Nanobody substitutions against a SAV-6107-like HEPN domain protein

The target is a SAV-6107-like HEPN domain-containing protein from Longimicrobium.

Target sequence: MNERINALIQMGRLVAHEAPDEEIAGVWENAVEAWTDASLTIRSANRRLTSAYDAGRIAVLAVVRAANLRVRAQNHHEVTLATAGLLAGGELQGMLQEFQALRLERVQIEYGWRTRASAADVERATAAVGGIMKLAAGWISTRRPLVVLVRLP

Starting nanobody, numbered sequentially along the chain: QVQLQESGGGLVQAGGSLRLSCAASRSDVRFNVANWYRQPPGMQRELVATIDFVDLTIYADSVKGRFTISRDRARNTVYLQMNSLKPEDTGVYYCNADLFFRGTYKVYEYWGQGTQVTVSS

Backbone model:
Amino acid sequence: MNERINALIQMGRLVAHEAPDEEIAGVWENAVEAWTDASLTIRSANRRLTSAYDAGRIAVLAVVRAANLRVRAQNHHEVTLATAGLLAGGELQGMLQEFQALRLERVQIEYGWRTRASAADVERATAAVGGIMKLAAGWISTRRPLVVLVRLP
Amino acid sequence: QVQLQESGGGLVQAGGSLRLSCAASRSDVRFNVANWYRQPPGMQRELVATIDFVDLTIYADSVKGRFTISRDRARNTVYLQMNSLKPEDTGVYYCNADLFFRGTYKVYEYWGQGTQVTVSS
Repeated sequence: MNERINALIQMGRLVAHEAPDEEIAGVWENAVEAWTDASLTIRSANRRLTSAYDAGRIAVLAVVRAANLRVRAQNHHEVTLATAGLLAGGELQGMLQEFQALRLERVQIEYGWRTRASAADVERATAAVGGIMKLAAGWISTRRPLVVLVRLP
Repeated sequence: QVQLQESGGGLVQAGGSLRLSCAASRSDVRFNVANWYRQPPGMQRELVATIDFVDLTIYADSVKGRFTISRDRARNTVYLQMNSLKPEDTGVYYCNADLFFRGTYKVYEYWGQGTQVTVSS
């Protein structure tokens, strides 16, 4: 067990959680639903951007759940990303760093000093999230080979 | 080649403050996990604080409430703000980090050379 993961458990920010295969599959399905929503061109760029970030967040949560961990923290999002990066390492960890950078840019849009997301913002987010979801699905399938993951459209 | 450069050490009276900086020498790397260690005179190196890529922080009990680890992503720099300094905080402070290389998505560990902090009574 990674020492940082152990520290988060001792701080009460992560807890052990025996996750059935169906639970992991269900979490993943929610990520795919958000991903699908981000692809709906009839929605505003702001809503598509939010859906893309939700897809990435939920996909990363499925990684944490597949390791039989649950996040219990006020900064749930950050603990989820940090934990998934420590679990998977490698390319996924690197992509999560880029995802966090994009998330910080989204704060500017949501808190109102930028009035609209651009089409370029949506394309950057969907490209990053698509890559994250592909790697996350691969990691989950290797660790939990009986989990049936809904395919990305 | 990547190097970690510490700065901001020096001599300060008890109750004073110092801010240490640790900068990565290349713009194509980012801090994955950054740590401050210190080595008091005649003692072994000990962890002081750690921060990761999502700004989650952990502190040694001896510095909790007095020290703050932070980062500036634009300057690619990690800081240690040290307030209410005590003589027992005296030592060489080392920056240690896992640096993420953007082109390859690989992570490697680096150590700085250290910076002296001396707190007089």

Every structure and binding outcome described here is a computational prediction, and none is a measurement.

1. The predicted annotation for p.Thr57Leu is affinity-reducing, relative to the starting design. The binder's Thr57, in CDR2, only grazes the target's Met11. Leucine is larger and lacks the hydroxyl, but the mutant cannot be placed reliably on the target, so no contact explains the loss. The starting design remains the running best.

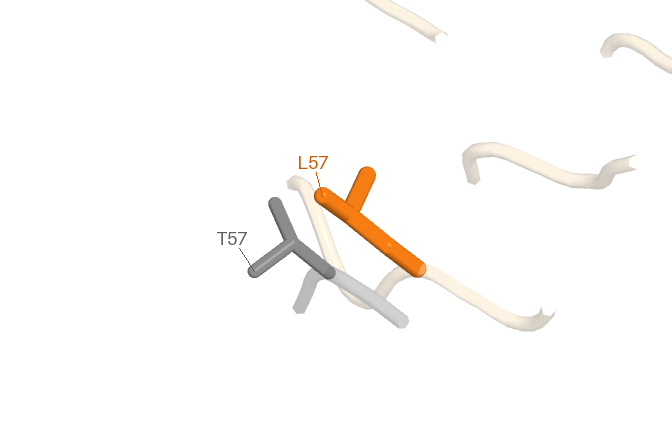
Close-up of p.Thr57Leu, with the old side chain in gray and the new one in orange; target residues, blue in these close-ups, are too distant to appear here. Throughout, dashed lines are the polar contacts of just the one model drawn; the description keeps to bonds found in a majority of the models.

2. What p.Asn32Asp is predicted to do to binding, relative to the running best, is reduce it. The binder's Asn32, in CDR1, hydrogen-bonds to the target's Gln97. Aspartate keeps the shape but adds a negative charge and cannot donate a hydrogen bond, which may suit a helix that also carries Glu98 poorly. The mutant's binding mode is uncertain, so this is only an inference, and Asn32 stays.

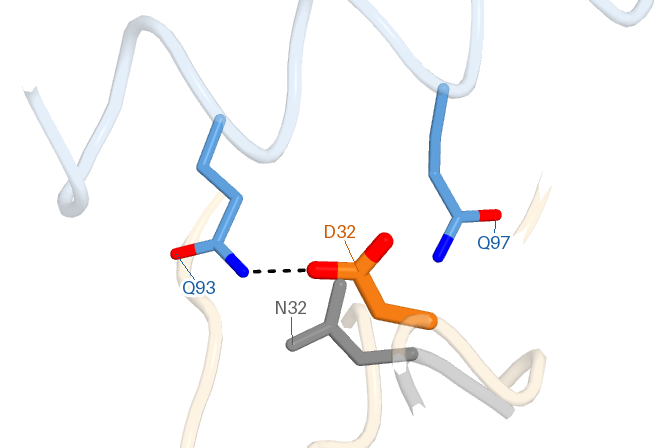
Close-up of p.Asn32Asp with the target's Gln93 and Gln97.

3. Binding is modelled for p.Leu56Tyr/p.Ile58Leu, which hurts it. Both positions make hydrophobic contacts from CDR2: Leu56 rests against the target's Leu8 and Val79, and Ile58 against its Ala7. The mutant puts a polar-tipped ring at the first and shifts the branch point at the second. No dependable complex emerges and neither substitution can be singled out, so both are dropped.

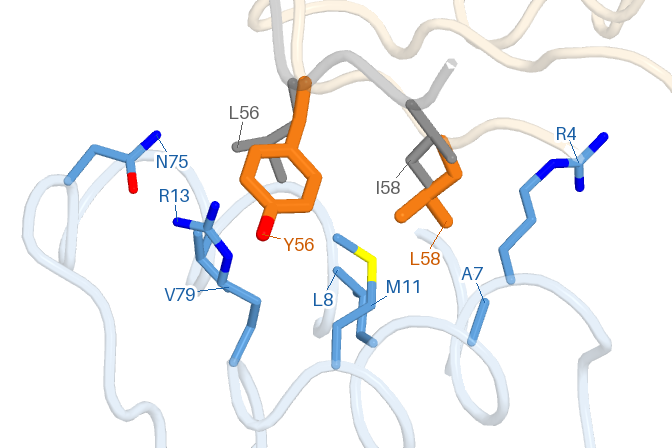
Close-up of p.Leu56Tyr/p.Ile58Leu with target residues including Arg4, Ala7, Leu8 and Val79.

4. p.Asp52Gln/p.Leu56Lys is predicted to bind more weakly than the running best. In CDR2, Asp52 forms a salt bridge with the target's Arg4, which neutral glutamine cannot do. Lysine brings a positive charge to the position that covers the target's nonpolar Leu8 and Val79. Either could be costly, but the modelled placement is too doubtful to say which, and neither is kept.

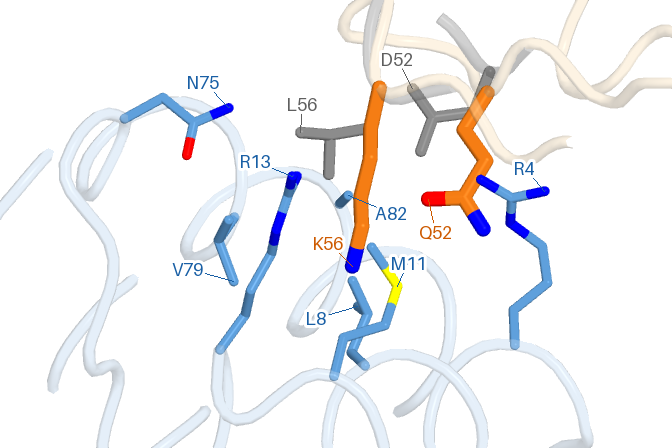
Close-up of p.Asp52Gln/p.Leu56Lys, laid onto the earlier design's pose, with target residues including Arg4, Leu8, Arg13 and Val79.

5. For p.Arg30Asn/p.Val54Arg, the computed annotation is affinity-reducing. The binder's Arg30, in CDR1, pairs with the target's Glu98, while Val54, in CDR2, fits against the target's Glu78, Leu81 and Gln100. The mutant removes the charge at the first site and puts a long, charged side chain at the second. Its new contacts cannot be read with confidence, leaving the cause open, and the running best stands.

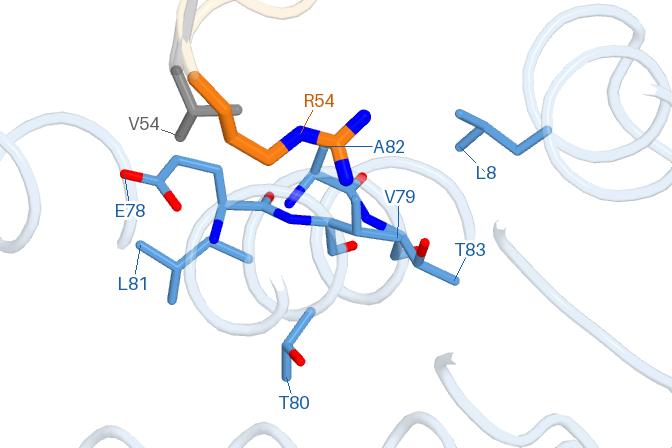
Close-up of p.Val54Arg, laid onto the earlier design's pose, with target residues including Glu78, Val79, Leu81 and Ala82.

6. The expected effect of p.Val54His/p.Tyr105Phe is to reduce binding. Histidine is bulkier and more polar than the valine that sits by the target's Leu81. In CDR3, Tyr105 lies along the target's Glu91, Gly94 and Met95, and phenylalanine keeps its ring without the hydroxyl. This mutant also lacks a trustworthy pose, so the effects cannot be separated and the starting sequence is retained.

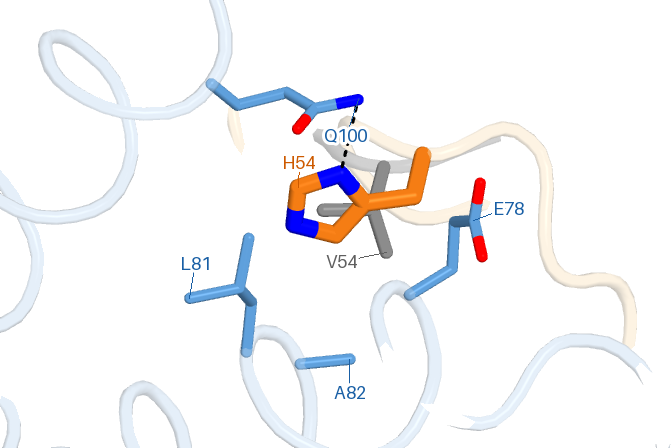
Close-up of p.Val54His with the target's Glu78, Leu81, Ala82 and Gln100.

7. When binding is modelled for p.Arg30Ser, the substitution helps greatly. The binder gives up the salt bridge from Arg30 to the target's Glu98, and Ser30 hydrogen-bonds to the target's Gln97 instead. Nearby in CDR1, the backbone of Phe31 also bonds to Gln97, and Asn32 gains a hydrogen bond and close contact with the target's Gln93. The binder's Tyr105 loses touch with the target's Glu91 and Gly94. A short polar side chain probably lets CDR1 settle against the two glutamines, which appears to be worth more than a salt bridge made by a flexible arginine. This mutant becomes the running best.

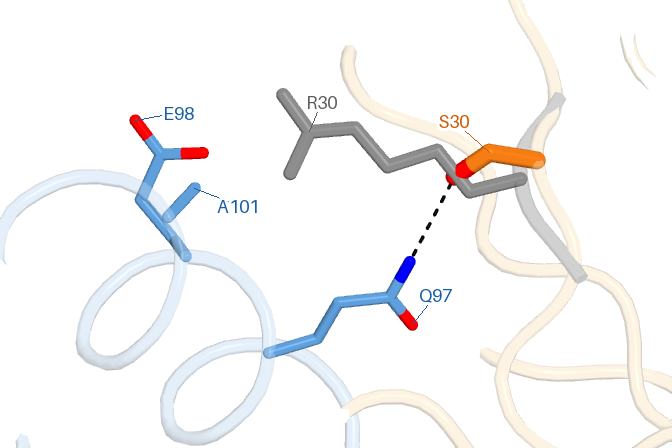
Close-up of p.Arg30Ser with the target's Gln97, Glu98 and Ala101.

8. Against the running best, p.Phe100Lys is predicted to be stronger. In CDR3, Phe100 lies against the target's Gly94 and Gln97. Lys100 keeps those contacts and also reaches the target's Glu98, forming a salt bridge. Lysine plausibly suits this spot because its hydrocarbon stem can cover the helix while its tip meets the acid. The binder's Phe31 loses its backbone bond to Gln97, but Asn32, Ile58 and Tyr105 gain contact with the target's Gln97, Arg4 and Glu91, respectively. Lys100 is carried forward with Ser30.

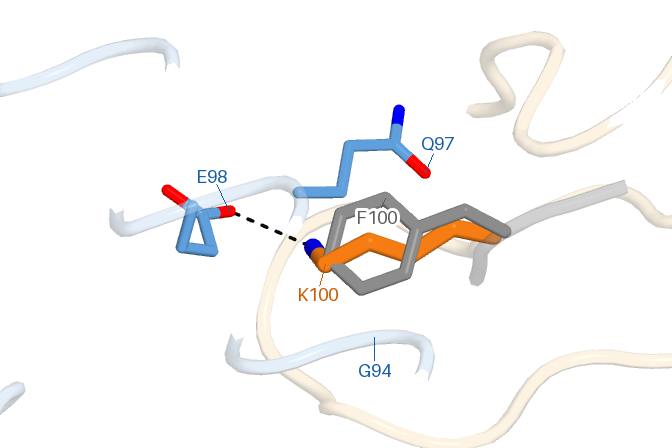
Close-up of p.Phe100Lys with the target's Gly94, Gln97 and Glu98.

9. The predicted annotation for p.Phe53Leu/p.Leu56Gln is strongly affinity-reducing. In CDR2, Phe53 nestles among the target's Leu81, Leu96, Gln97 and Gln100, while Leu56 covers the target's Leu8 and Val79 and makes a backbone hydrogen bond to its Arg4. In the mutant the nanobody shifts, leaving Leu53 against the target's Glu98 and Gln56 just brushing its Leu104. The binder's Ser30 loses its bond to the target's Gln97, and Asn32 its bonds to Gln93. New contacts, including a salt bridge from the binder's Arg45 to the target's Glu3, do not compensate. The two hydrophobic side chains seem to anchor the pose, though their shares are unknown, and both are retained.

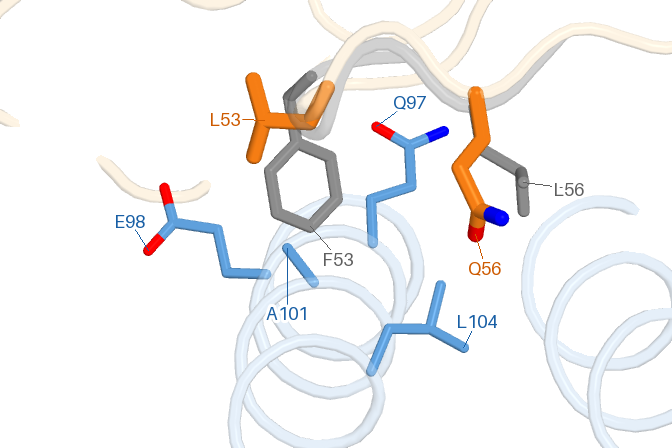
Close-up of p.Phe53Leu/p.Leu56Gln, with the old binder laid onto the new pose, showing the target's Gln97, Glu98, Ala101 and Leu104.

10. What p.Asn32Ser/p.Thr50Asp does to predicted binding is reduce it. Ser32 keeps hydrogen bonds to the target's Gln93 and Gln97, but lacks the asparagine's snug contact with them and its bond to the Gln93 backbone. In CDR2, Thr50 hydrogen-bonds to the target's Arg4, and Asp50 turns this into a salt bridge, while the binder's Asp52 loses its close fit against that arginine. Two neighbouring carboxylates may be competing for one partner, but this mutant alone cannot assign the loss. Neither substitution is kept.

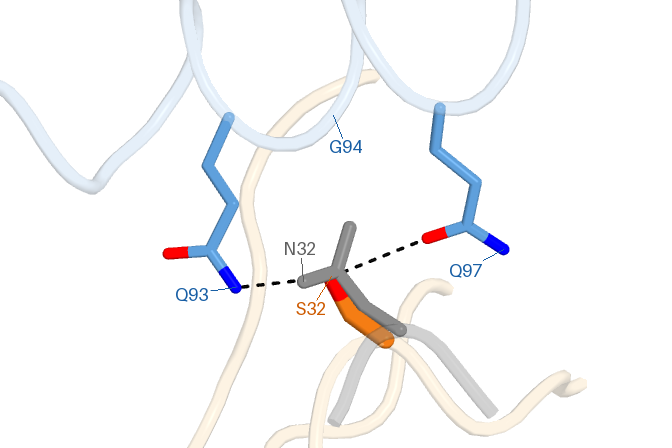
Close-up of p.Asn32Ser with the target's Gln93, Gly94 and Gln97.

11. Binding is computed for p.Ser30Gly/p.Asn32Leu, which hurts it badly. Gly30 has no lasting contact with the target, whereas Ser30 bonds to its Gln97. Leu32 still leans on the target's Gln93 and Gln97, but makes none of the asparagine's hydrogen bonds. CDR3 loosens too: Asp98 and Val107 let go of Gln93, and Lys100 of Gln97. The glutamines apparently need polar partners as well as cover, and the binder keeps Ser30 and Asn32.

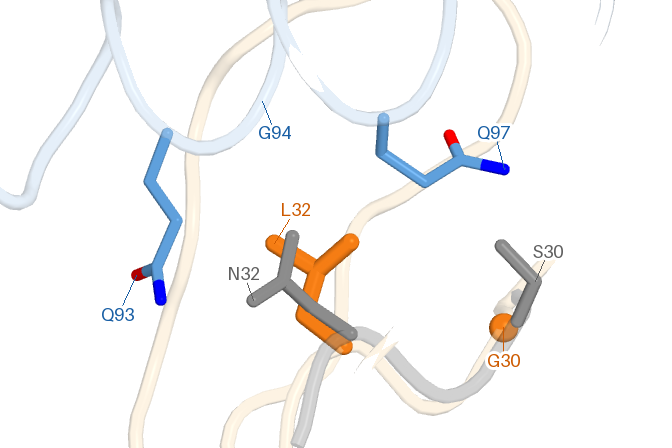
Close-up of p.Ser30Gly/p.Asn32Leu with the target's Gln93, Gly94 and Gln97.

12. p.Asp52Thr/p.Lys106Gly comes out stronger than the running best in the prediction. Thr52 gives up the aspartate's salt bridge to the target's Arg4 and rests on the target's Ala82. Arg4 gains a hydrogen bond from the binder's Asn35, in CDR1, while the binder's Ile58 loses contact with the target's Ala7. In CDR3, Lys106 only skims the target's Glu91, and Gly106 is similarly peripheral, near Gly90 and Glu91. Threonine's methyl group may suit the alanine, or glycine may relax the loop. Neither is tested alone, and the pair is carried forward together.

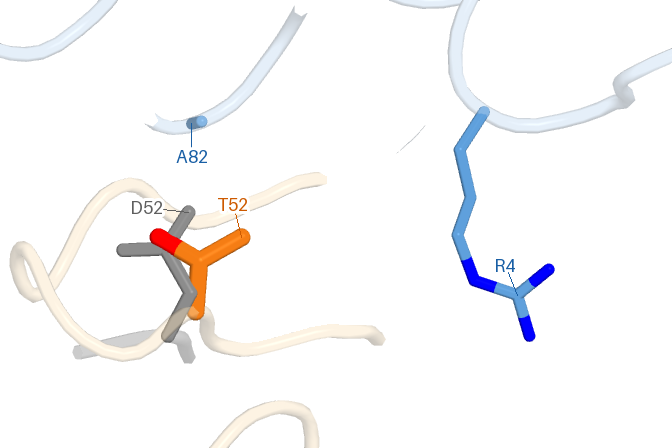
Close-up of p.Asp52Thr with the target's Arg4 and Ala82.

13. The modelled annotation for p.Leu56Phe is affinity-reducing. Phe56 keeps the leucine's contacts with the target's Leu8 and Val79, and extends to its Met11 and Arg13. The added contact does not explain the loss, although a rigid ring may fit this patch less comfortably than a branched aliphatic chain. Leu56 stays.

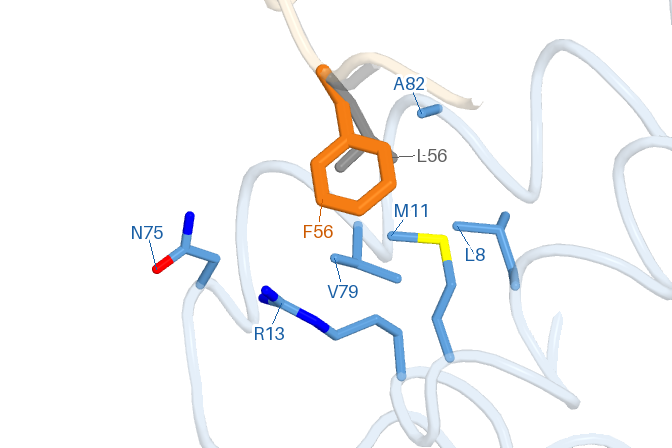
Close-up of p.Leu56Phe with target residues including Leu8, Met11, Arg13 and Val79.

14. Relative to the running best, p.Leu56Tyr is predicted to reduce binding sharply. Tyr56 touches the target's Leu8, Val79 and Arg13, and hydrogen-bonds to the last. Despite that bond, it fares worse than phenylalanine. The contacts give no clear reason, but every mutant that replaces Leu56 has lost ground, which suggests a preference for a medium-sized aliphatic side chain. The substitution is dropped.

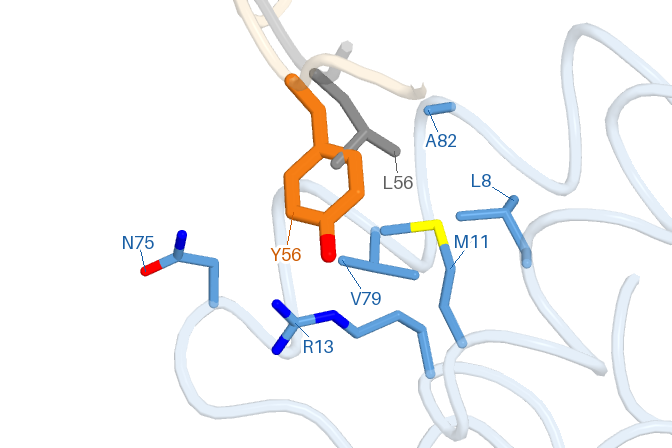
Close-up of p.Leu56Tyr with target residues including Leu8, Met11, Arg13 and Val79.

15. Binding is modelled for p.Asn32Ser alone, which neither helps nor hurts appreciably. Ser32 again bonds to the target's Gln93 and Gln97 without the asparagine's close packing or its bond to the Gln93 backbone, and the binder's Val107 gains contact with the target's Gly90. A small, neutral hydrogen-bonding residue seems sufficient here. That makes p.Thr50Asp the likelier cause of the loss in mutant 10, although the background has since changed. The running best keeps Asn32.

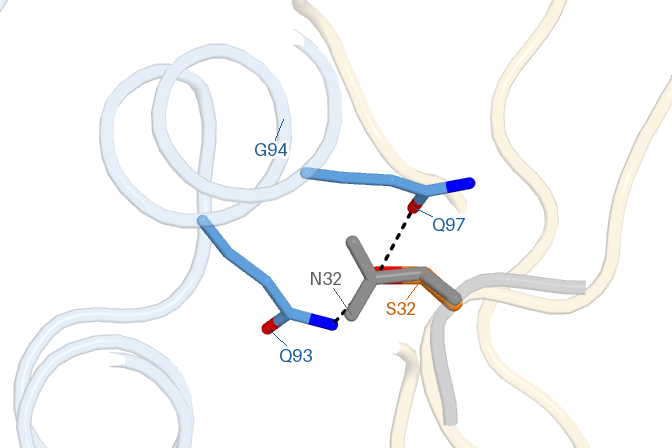
Close-up of p.Asn32Ser with the target's Gln93, Gly94 and Gln97.

16. p.Asn35Leu/p.Phe53Trp is predicted to be much weaker than the running best. Leu35 touches the target's Arg4 but cannot replace the asparagine's hydrogen bond. The binder's Thr50 and Ile58 lose their close fit against Arg4, which forms a salt bridge with the binder's Asp98. Trp53 keeps the target's Leu81, Leu96 and Gln97, loses Gln100, and spreads to Ala82, Gly85 and Gln93. A disturbed arginine site, an oversized ring or both could be responsible, and neither substitution is kept.

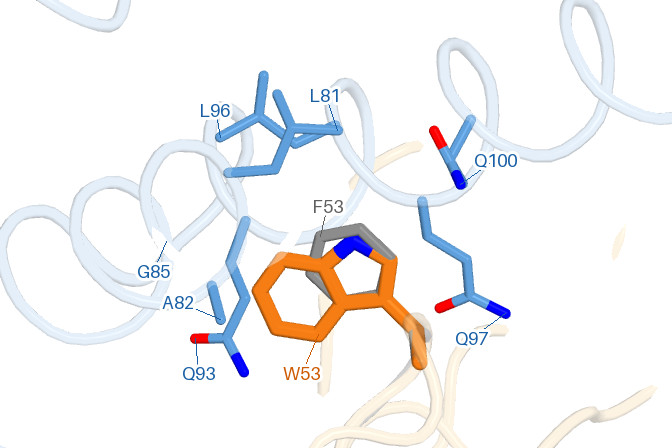
Close-up of p.Phe53Trp with target residues including Leu81, Gln93, Leu96, Gln97 and Gln100.

The best design overall is mutant 12, which carries p.Arg30Ser/p.Asp52Thr/p.Phe100Lys/p.Lys106Gly. It is predicted to bind far better than the starting nanobody, and its interface is modelled with confidence.

Final sequence: QVQLQESGGGLVQAGGSLRLSCAASRSDVSFNVANWYRQPPGMQRELVATITFVDLTIYADSVKGRFTISRDRARNTVYLQMNSLKPEDTGVYYCNADLKFRGTYGVYEYWGQGTQVTVSS

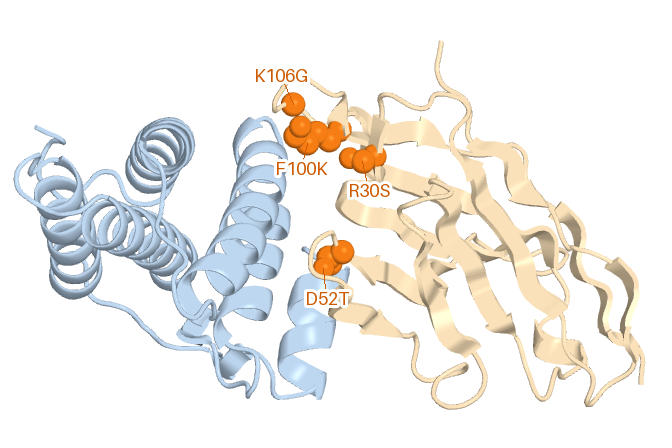
The whole final complex, with the target in pale blue, the binder in pale orange and the side chains that differ from the start as orange spheres.

Along the target helix bearing Gln93, Gln97 and Glu98, the predictions favor small, neutral hydrogen-bonding side chains in the binder's CDR1: serine at 30, and asparagine or serine at 32. From CDR3 they favor lysine at 100, which pairs with Glu98, while the binder's Asp98 bonds to Gln93 and its Tyr105 bonds backbone to backbone with the target's Gly94. Against the target's hydrophobic surface they favor keeping CDR2's Phe53 by Leu81 and Leu96, Val54 by Leu81, and Leu56 on Leu8 and Val79. The target's Arg4 is held by neutral hydrogen bonds from the binder's Asn35, Tyr37 and Thr50, flanked by Leu47 and Ile58. The binder's Thr52, on the target's Ala82, is supported only in combination with Gly106.

The predictions disfavor aromatic rings at binder position 56, aspartate at 32, leucine at 57 and the original arginine at 30. With less certainty, since the evidence comes from paired substitutions, they also disfavor resizing Phe53, enlarging Val54, putting polar residues at 56 or an acid at 50, and removing the hydrogen-bonding groups at 30, 32 and 35. An added salt bridge or a wider contact surface does not by itself improve predicted binding to this target.